The target is a transglutaminase-like domain-containing protein from Bacillales.

Target sequence: MMLTRMNAPMDSYLQPSIWLDYDHPLIQQTLHQLVPVGSDEIRTIEVLYTFVRDKIQHSYDAQLNQVTISASDTLREEHGICYAKSHLLAAMLRACGIPSGLSYQRLTLYETAQSGFCIHALNTVYIRQLDTWIRLDARGNKPGVDARFSLETEHLAFPVRQDIGEVDYDVNFSEPHPIIIETLMAHTHSIRMYERHLPDSLPLPESILPKK

Starting minibinder sequence: MSVEELIYSIKMQIRKAALKRGNYNIGYLAWYLEAIFNVVAKKHPEMFEDEKMQRLLQKILDAAKDGKVSKSEIYRLIRELLYFIRKYMEENE

Folding the sequences together gives this model.
Amino acid sequence: MMLTRMNAPMDSYLQPSIWLDYDHPLIQQTLHQLVPVGSDEIRTIEVLYTFVRDKIQHSYDAQLNQVTISASDTLREEHGICYAKSHLLAAMLRACGIPSGLSYQRLTLYETAQSGFCIHALNTVYIRQLDTWIRLDARGNKPGVDARFSLETEHLAFPVRQDIGEVDYDVNFSEPHPIIIETLMAHTHSIRMYERHLPDSLPLPESILPKK
Amino acid sequence: MSVEELIYSIKMQIRKAALKRGNYNIGYLAWYLEAIFNVVAKKHPEMFEDEKMQRLLQKILDAAKDGKVSKSEIYRLIRELLYFIRKYMEENE
């Protein structure tokens, strides 16, 4: 099990932000439909995870060409790649008072390192009942991909094979990494972006605030 | 003030506001703006001469300078800038 370390105080994992824009009316309306008042926190996590995994299409799997970025865009268009889908899940969890962030992996494009690398994104979720963070991968399932909700073990979309240069980054980000945003903003053709232009590494900043 | 000076000033004022407020999510805005301005500079540098672009950049700088403007207002202005950039790219690519 990979332990991620927070890069901000807990409160930062509850705040709306420019990409995790859960104050948007569409997100609020959708949450009212999905999560009954008084719902159990674990049940809420499972409902929201399953909604994003199953009801929000993966853009590449569905061959949809629009690039979605913010949580509200992703919800409105009902599709995104793993980056955008992770923004939506984090936003929906935070709107329900559940701390959530981003986790990233450097994976081979295909079977081997010779194919090159790309960054995959997934979510962190704080489980108050267990006083621990877990990871959830709402990319979307298909043959060979079987991500699931579990409190006992991680069931992510992809294994990480460190011996061939893949990396499971150990930071729990309170915000999407700027390289991810740069990539999504730079392209208007999601299929071409996915095939040719995904970032292949993630520089890890030491601090997000100026030193005193 | 040149557009380069304006961009630098915006990033510096946002970093100062993040430190003053102790808000890590605001601190990310300076990095996002840097990333986004890099995209514009590489793909559509003519946008930096657009009057609407320059007005939005100035509004963001003014909002960041005072520190009295709410986090939600800073986000609103930056979202307006992002929407403008995105629409321009969709219409010109």
């Amino acid at each position: 099990m990979m332990l991620t370390r927070m890069n901000a105080p807990m409160d930062s994992y509850l705040q709306p932000s420019i990409w995790l824009d859960y104050d948007h009316p569409l997100i609020q309306q959708t949450l009212h439909q999905l999560v009954p008042v008084g719902s159990d926190e674990i049940r809420t996590i499972e409902v929201l995870y399953t909604f994003v995994r199953d009801k929000i299409q993966h853009s590449y799997d569905a061959q949809l060409n629009q690039v979605t970025i913010s949580a509200s865009d992703t919800l409105r268009e009902e599709h995104g790649i793993c980056y955008a889908k992770s923004h939506l899940l984090a936003a929906m969890l935070r709107a329900c008072g559940i701390p959530s962030g981003l986790s990233y992996q450097r994976l081979t494009l295909y079977e081997t390192a010779q194919s090159g690398f790309c960054i995959h994104a997934l979510n962190t979720v704080y489980i108050r009942q267990l006083d621990t963070w877990i990871r959830l991968d709402a990319r979307g399932n298909k043959p060979g991909v079987d991500a699931r909700f579990s409190l006992e073990t991680e069931h992510l979309a992809f294994p990480v094979r460190q011996d061939i240069g893949e990396v499971d980054y150990d930071v729990n980000f309170s915000e999407p990494h700027p390289i991810i945003i740069e990539t999504l903003m730079a392209h208007t053709h999601s299929i071409r972006m996915y095939e040719r232009h995904l970032p292949d590494s993630l520089p890890l900043p030491e601090s997000i605030l100026p030193k005193k | 003030m040149s557009v380069e000076e304006l961009i630098y000033s915006i990033k510096m004022q946002i970093r100062k506001a993040a430190l003053k407020r102790g808000n890590y999510n605001i601190g990310y805005l300076a990095w996002y703006l840097e990333a986004i301005f890099n995209v514009v500079a590489k793909k559509h540098p003519e946008m930096f001469e657009d009057e609407k672009m320059q007005r939005l950049l100035q509004k963001i700088l003014d909002a960041a300078k005072d520190g009295k403007v709410s986090k939600s207002e800073i986000y609103r202005l930056i979202r307006e800038l992002l929407y403008f950039i995105r629409k321009y790219m969709e219409e010109n690519e």

All structures and binding changes described here come from a computational model that evaluates predicted interfaces, and none is measured.

## Variant 1: K43->R

Binder K43, on helix 2, hydrogen-bonds to the backbone of target A186. In complex with the target, K43->R is predicted to be an affinity-neutral change. Arginine makes the same hydrogen bond, with only small packing shifts elsewhere. Both side chains are long, positively charged donors, so either can plausibly reach this backbone. The parent sequence keeps K43.

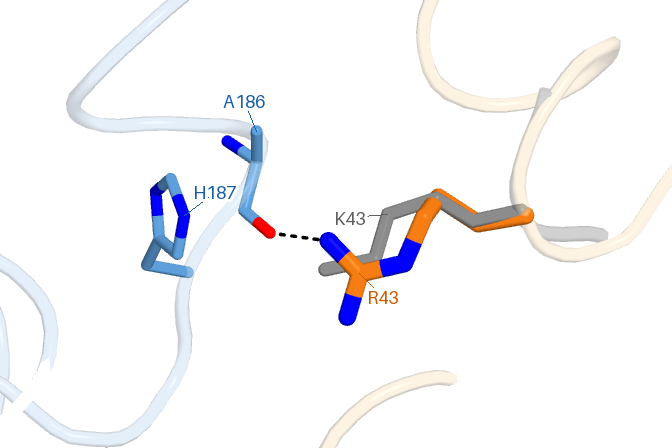
K43->R near target A186 and H187, with the old side chain in gray, the new one in orange and target residues in blue. Each close-up shows one of several predicted models, with close polar atoms joined by dashes; some don't hold up in repeat predictions, and the text doesn't count them.

## Variant 2: V39->Y

Binder V39, a turn earlier on helix 2, rests against target A186. If the binder takes on V39->Y, its engagement with the target will likely be severely impaired. Tyrosine still touches A186, but binder K43 and E93 lose their hydrogen bonds to target A186 and T188. The ring is probably too bulky for a place where the two proteins approach closely. Valine stays.

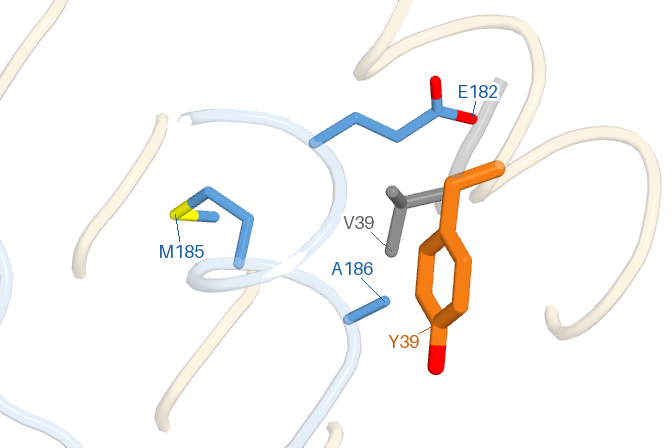
V39->Y with target E182, M185 and A186.

## Variant 3: N25->D

Binder N25, early in helix 2, contacts target S12 and E175 and hydrogen-bonds to the latter. The N25->D variant shows essentially unchanged binding in the model. Aspartate leaves the like-charged E175 and lies against target S17, while binder Y32 also loses its hydrogen bond to E175. These bonds seem to contribute little, perhaps because water can replace them. The substitution is not kept.

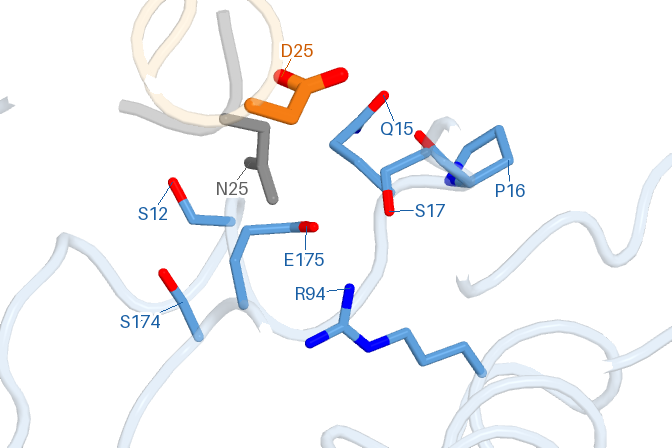
N25->D among target S12, Q15, S17 and E175.

## Variant 4: N23->S

Binder N23 lies in the loop before helix 2 and only grazes target L209. After N23->S, the binder is expected to gain affinity over the parent sequence. Serine is just as distant from the target, so the contacts do not explain the gain, although an effect on loop shape is possible. This variant becomes the parent sequence.

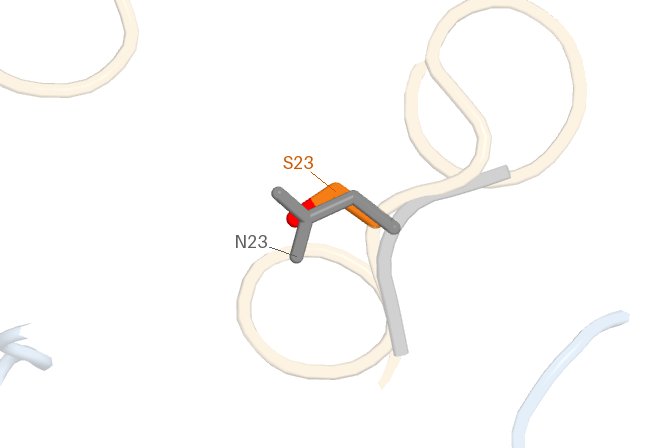
N23->S, with no target residue near enough to be drawn.

## Variant 5: Y75->F

Binder Y75, on helix 5, lies against target S17 and I18. The model treats Y75->F as an affinity-neutral change. Phenylalanine keeps the S17 contact and loses the one with I18. The tyrosine hydroxyl has no hydrogen bond to the target, which may be why removing it matters little. The parent sequence retains Y75.

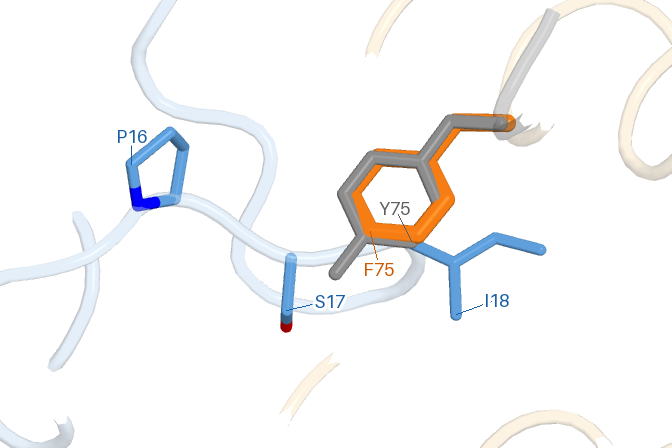
Y75->F beside target P16, S17 and I18.

## Variant 6: Y32->W

Binder Y32, in the middle of helix 2, nestles among target I18, W19, P176, P178 and I181, and hydrogen-bonds to E175 and the P176 backbone. With Y32->W, engagement with the target will likely be impaired. Tryptophan keeps the hydrophobic contacts and the P176 bond, but touches E175 without bonding to it. Binder R86 also loses its hydrogen bond to the target M185 backbone. The larger ring probably fits this pocket less well and shifts the surrounding interface. Tyrosine stays.

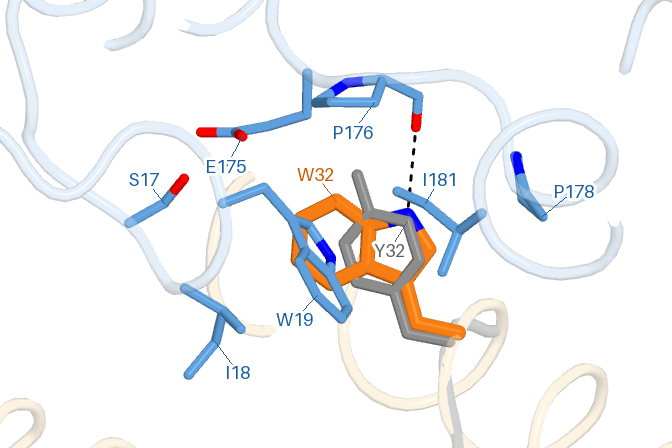
Y32->W with target I18, W19, E175, P176, P178 and I181.

## Variant 7: V39->F

This variant replaces the binder valine that faces target A186 with phenylalanine. V39->F shows much poorer predicted binding, even though the ring touches both M185 and A186 of the target. Tyrosine and phenylalanine now give the same result, which points to ring size as the likely problem. An added contact need not help if the side chain has too little room. V39 is retained.

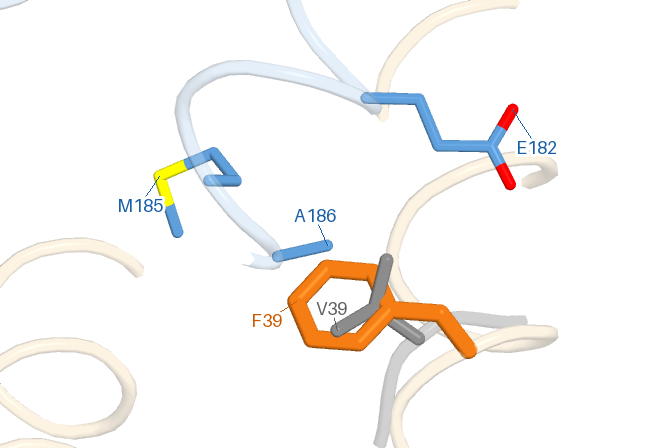
V39->F against target E182, M185 and A186.

## Variant 8: M89->Q

Binder M89, late in helix 5, contacts target A186 and T188. After M89->Q, the binder is expected to match the parent sequence in affinity. Glutamine still touches T188 and hydrogen-bonds to the target M185 backbone, while binder R86 loses its backbone bonds to target M185 and V67. The gains and losses may roughly cancel. M89 remains.

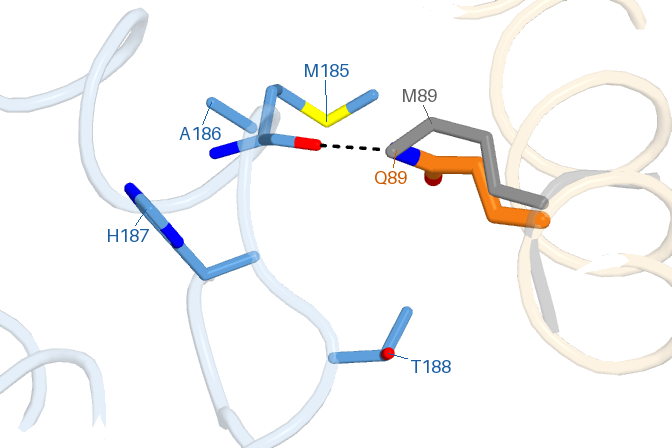
M89->Q near target M185, A186, H187 and T188.

## Variant 9: L19->Q

Binder L19, on helix 1, touches K212 at the target's C-terminus. L19->Q is computed to be an affinity-neutral change. Glutamine makes no lasting target contact, and binder Y24 loses touch with target L209. Packing against a probably mobile chain end appears to be worth little. The parent sequence is unchanged.

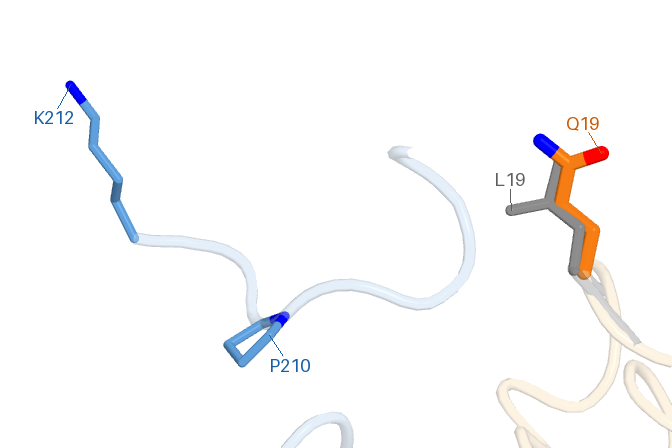
L19->Q near target P210 and K212.

## Variant 10: L29->F

Binder L29, on helix 2, packs against target I18. If the binder takes on L29->F, its engagement will likely be strongly impaired. Phenylalanine still meets I18, but contacts disappear at widely separated sites: binder Y24 with target L209, Y32 with E175, and R86 with the M185 backbone. This spread suggests that the ring overfills its space and changes how the binder sits. Leucine stays.

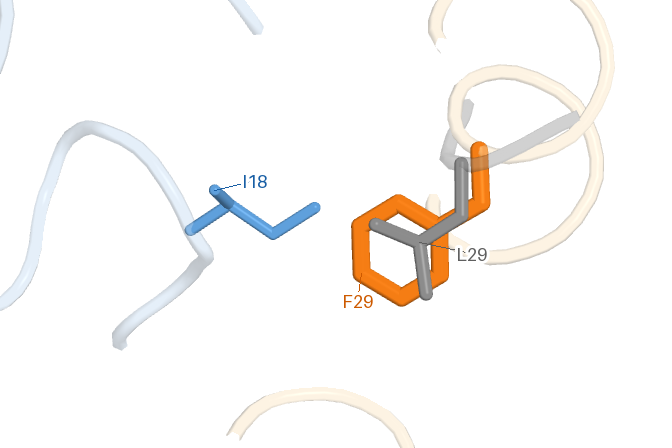
L29->F against target I18.

## Variant 11: W31->S

Binder W31, on helix 2, spreads across target P178, P205 and I208. The W31->S variant shows about the same predicted binding as the parent sequence. Serine retains only the P178 contact, so the broad surface covered by tryptophan apparently brings little net benefit. The substitution is not carried forward.

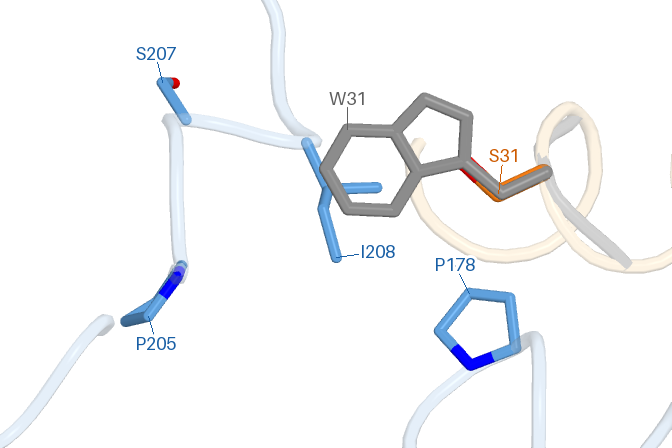
W31->S with target P178, P205, S207 and I208.

## Variant 12: R15->Y/Y28->E/K71->A

Binder R15, on helix 1, touches target P210. Binder Y28, on helix 2, hydrogen-bonds to target N7 and lies against E175, P178 and I208. Binder K71, on helix 5, hydrogen-bonds to target Q15. After R15->Y/Y28->E/K71->A, the binder is predicted to suffer a large loss in affinity relative to the parent sequence.

Y15 keeps the P210 contact, but A71 no longer reaches the target. E28 loses the N7 bond and brings a negative charge close to target E175. Repulsion there is a plausible cause, though the three substitutions cannot be separated. None is kept.

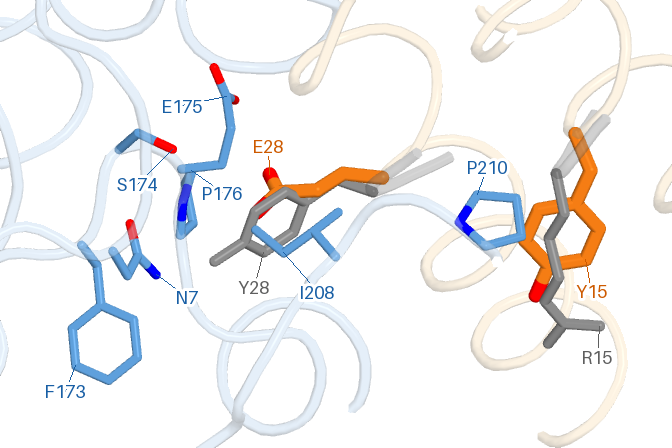
Y28->E and R15->Y with target N7, E175, I208 and P210.

## Variant 13: N25->Q/W31->L/L82->I

In the parent sequence, binder N25 hydrogen-bonds to target E175, and W31 covers target P178, P205 and I208. Binder L82, on helix 5, contacts target I18, W19 and M185. N25->Q/W31->L/L82->I is predicted to be an affinity-enhancing change.

The longer Q25 hydrogen-bonds to target S12 and touches Q15. L31 contacts only P178, and I82 keeps all of leucine's partners. Binder V39 and R86 now pack against target M185, while Y32 gives up its bond to E175. The binder may settle more snugly around M185, but no single substitution can be credited. All three enter the parent sequence.

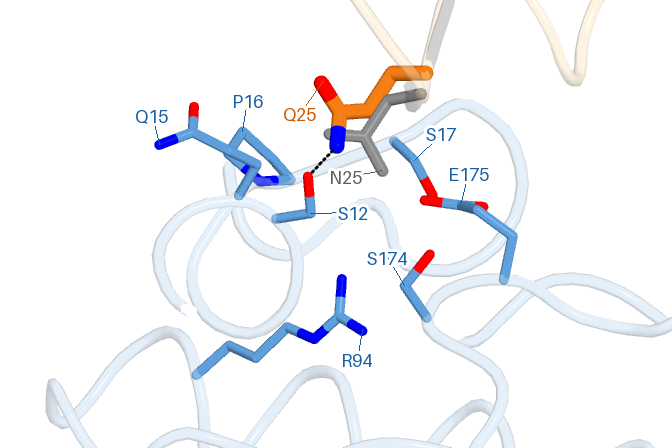
N25->Q among target S12, Q15, S17 and E175.

## Variant 14: Y75->F/Y83->A/E93->D

Binder Y75 contacts target S17 and I18, while Y83, also on helix 5, has no persistent target contact. The binder's last residue, E93, hydrogen-bonds to target T188. With Y75->F/Y83->A/E93->D, engagement will likely be preserved.

F75 keeps both contacts, A83 stays clear of the target, and the shorter D93 scarcely reaches T188. Binder Q25 trades its bond to target S12 for contact with S17. Neither lost hydrogen bond appears essential. The parent sequence stays as it is.

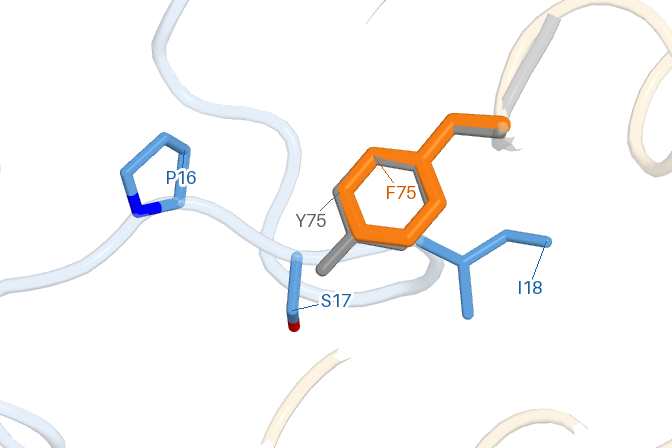
Y75->F with target P16, S17 and I18.

## Variant 15: Y75->F/M89->Q/E93->D

Here the substitutions at binder Y75, which lies on target S17 and I18, and E93, which bonds to T188, are joined by one at M89, which touches A186 and T188. The Y75->F/M89->Q/E93->D variant shows largely unchanged binding in the model.

F75 holds its contacts, Q89 bonds to the target M185 backbone, and D93 again falls short of bonding to T188. Binder Q25 shifts from target S12 to S17, and I82 loses touch with I18. These positions seem to tolerate modest changes even in combination. None is adopted.

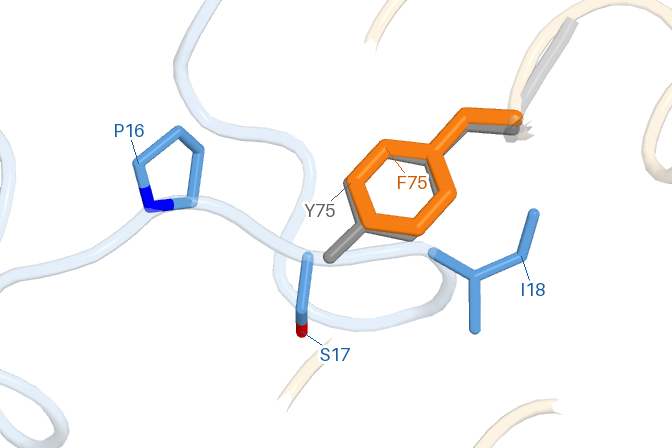
Y75->F next to target P16, S17 and I18.

## Variant 16: A18->F/L19->V/Q25->M

On binder helix 1, A18 only brushes target L209, and L19 touches P210 and K212. Binder Q25 hydrogen-bonds to target S12 and contacts Q15. After A18->F/L19->V/Q25->M, the binder is expected to lose affinity relative to the parent sequence.

F18 makes only glancing contact with P210, and V19 has no stable partner. M25 lies against Q15 and S17 without the hydrogen bond. Binder R79 gains a salt bridge to target D23, but Y32 and I82 both lose contact with target I18. Looser packing there may matter, although the responsible substitution is unclear. All three are dropped.

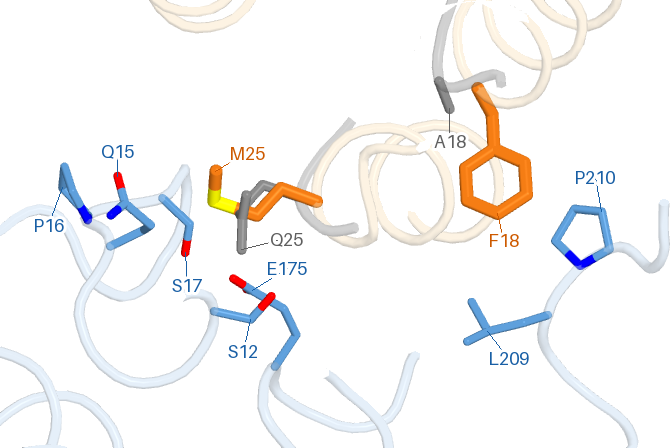
Q25->M and A18->F with target S12, Q15, S17, L209 and P210.

## Variant 17: G27->F/Y32->R/E93->Q

Binder G27, on helix 2, sits just at the edge of contact with target I208. Binder Y32 fills the pocket of target I18, W19, P176, P178 and I181 and bonds to the P176 backbone, while E93 bonds to target T188. G27->F/Y32->R/E93->Q is predicted to be a strongly affinity-reducing change.

F27 adds packing against I208 and P210, Q93 keeps the T188 bond, and the salt bridge from binder R79 to target D23 appears again. R32, however, touches only W19 and E175, and binder Y24, L31 and I82 also lose contacts. A flexible, charged side chain is probably a poor replacement for a ring in this largely hydrophobic pocket, though this variant does not isolate that effect. None of the three is kept.

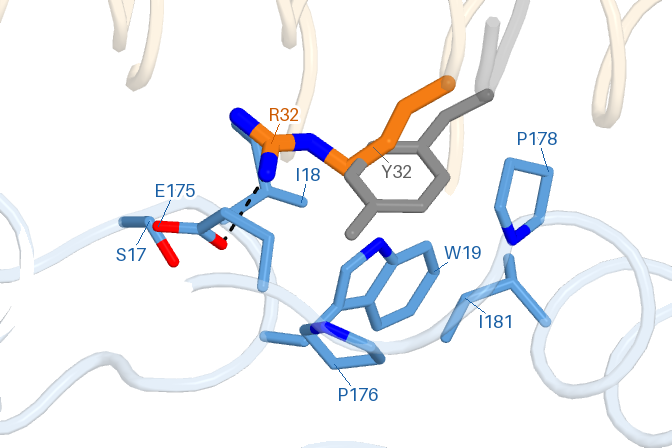
Y32->R with target I18, W19, E175, P176, P178 and I181.

## The final design

The best design is variant 13, which carries N23->S/N25->Q/W31->L/L82->I relative to the start. It is predicted to bind better than the starting design, and its interface is modelled with confidence.

Final sequence: MSVEELIYSIKMQIRKAALKRGSYQIGYLALYLEAIFNVVAKKHPEMFEDEKMQRLLQKILDAAKDGKVSKSEIYRLIRELIYFIRKYMEENE

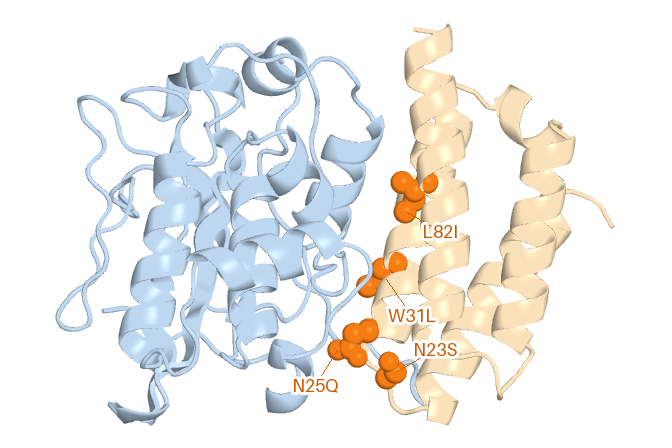
The final complex, with the target in pale blue, the binder in pale orange and the side chains that differ from the start as orange spheres.

## What this target wants from a binder

The predictions favor a closely fitted hydrophobic core on binder helices 2 and 5. Tyrosine at 32 suits the pocket around target I18, W19, P176, P178 and I181. Aliphatic side chains surround it: binder L29, I78 and I82 against target I18, and I36, V39 and I82 against M185, with V39 also meeting A186. Tyrosine at 28 is worth retaining beside target N7, E175 and I208. Around this core, the long donors K43, R79 and R86 reach the target backbone, and arginine serves equally well at 43.

The model also favors serine at binder position 23, and Q25, L31 and I82 as a set. It tolerates the single substitutions tried at 19, 25, 31, 75 and 89, and those at 83 and 93 in combination.

The predictions argue most clearly against aromatic rings at binder positions 29 and 39 and against tryptophan at 32. Less certainly, since the evidence comes from combined substitutions, they disfavor arginine at 32 and an acidic residue at 28 next to target E175.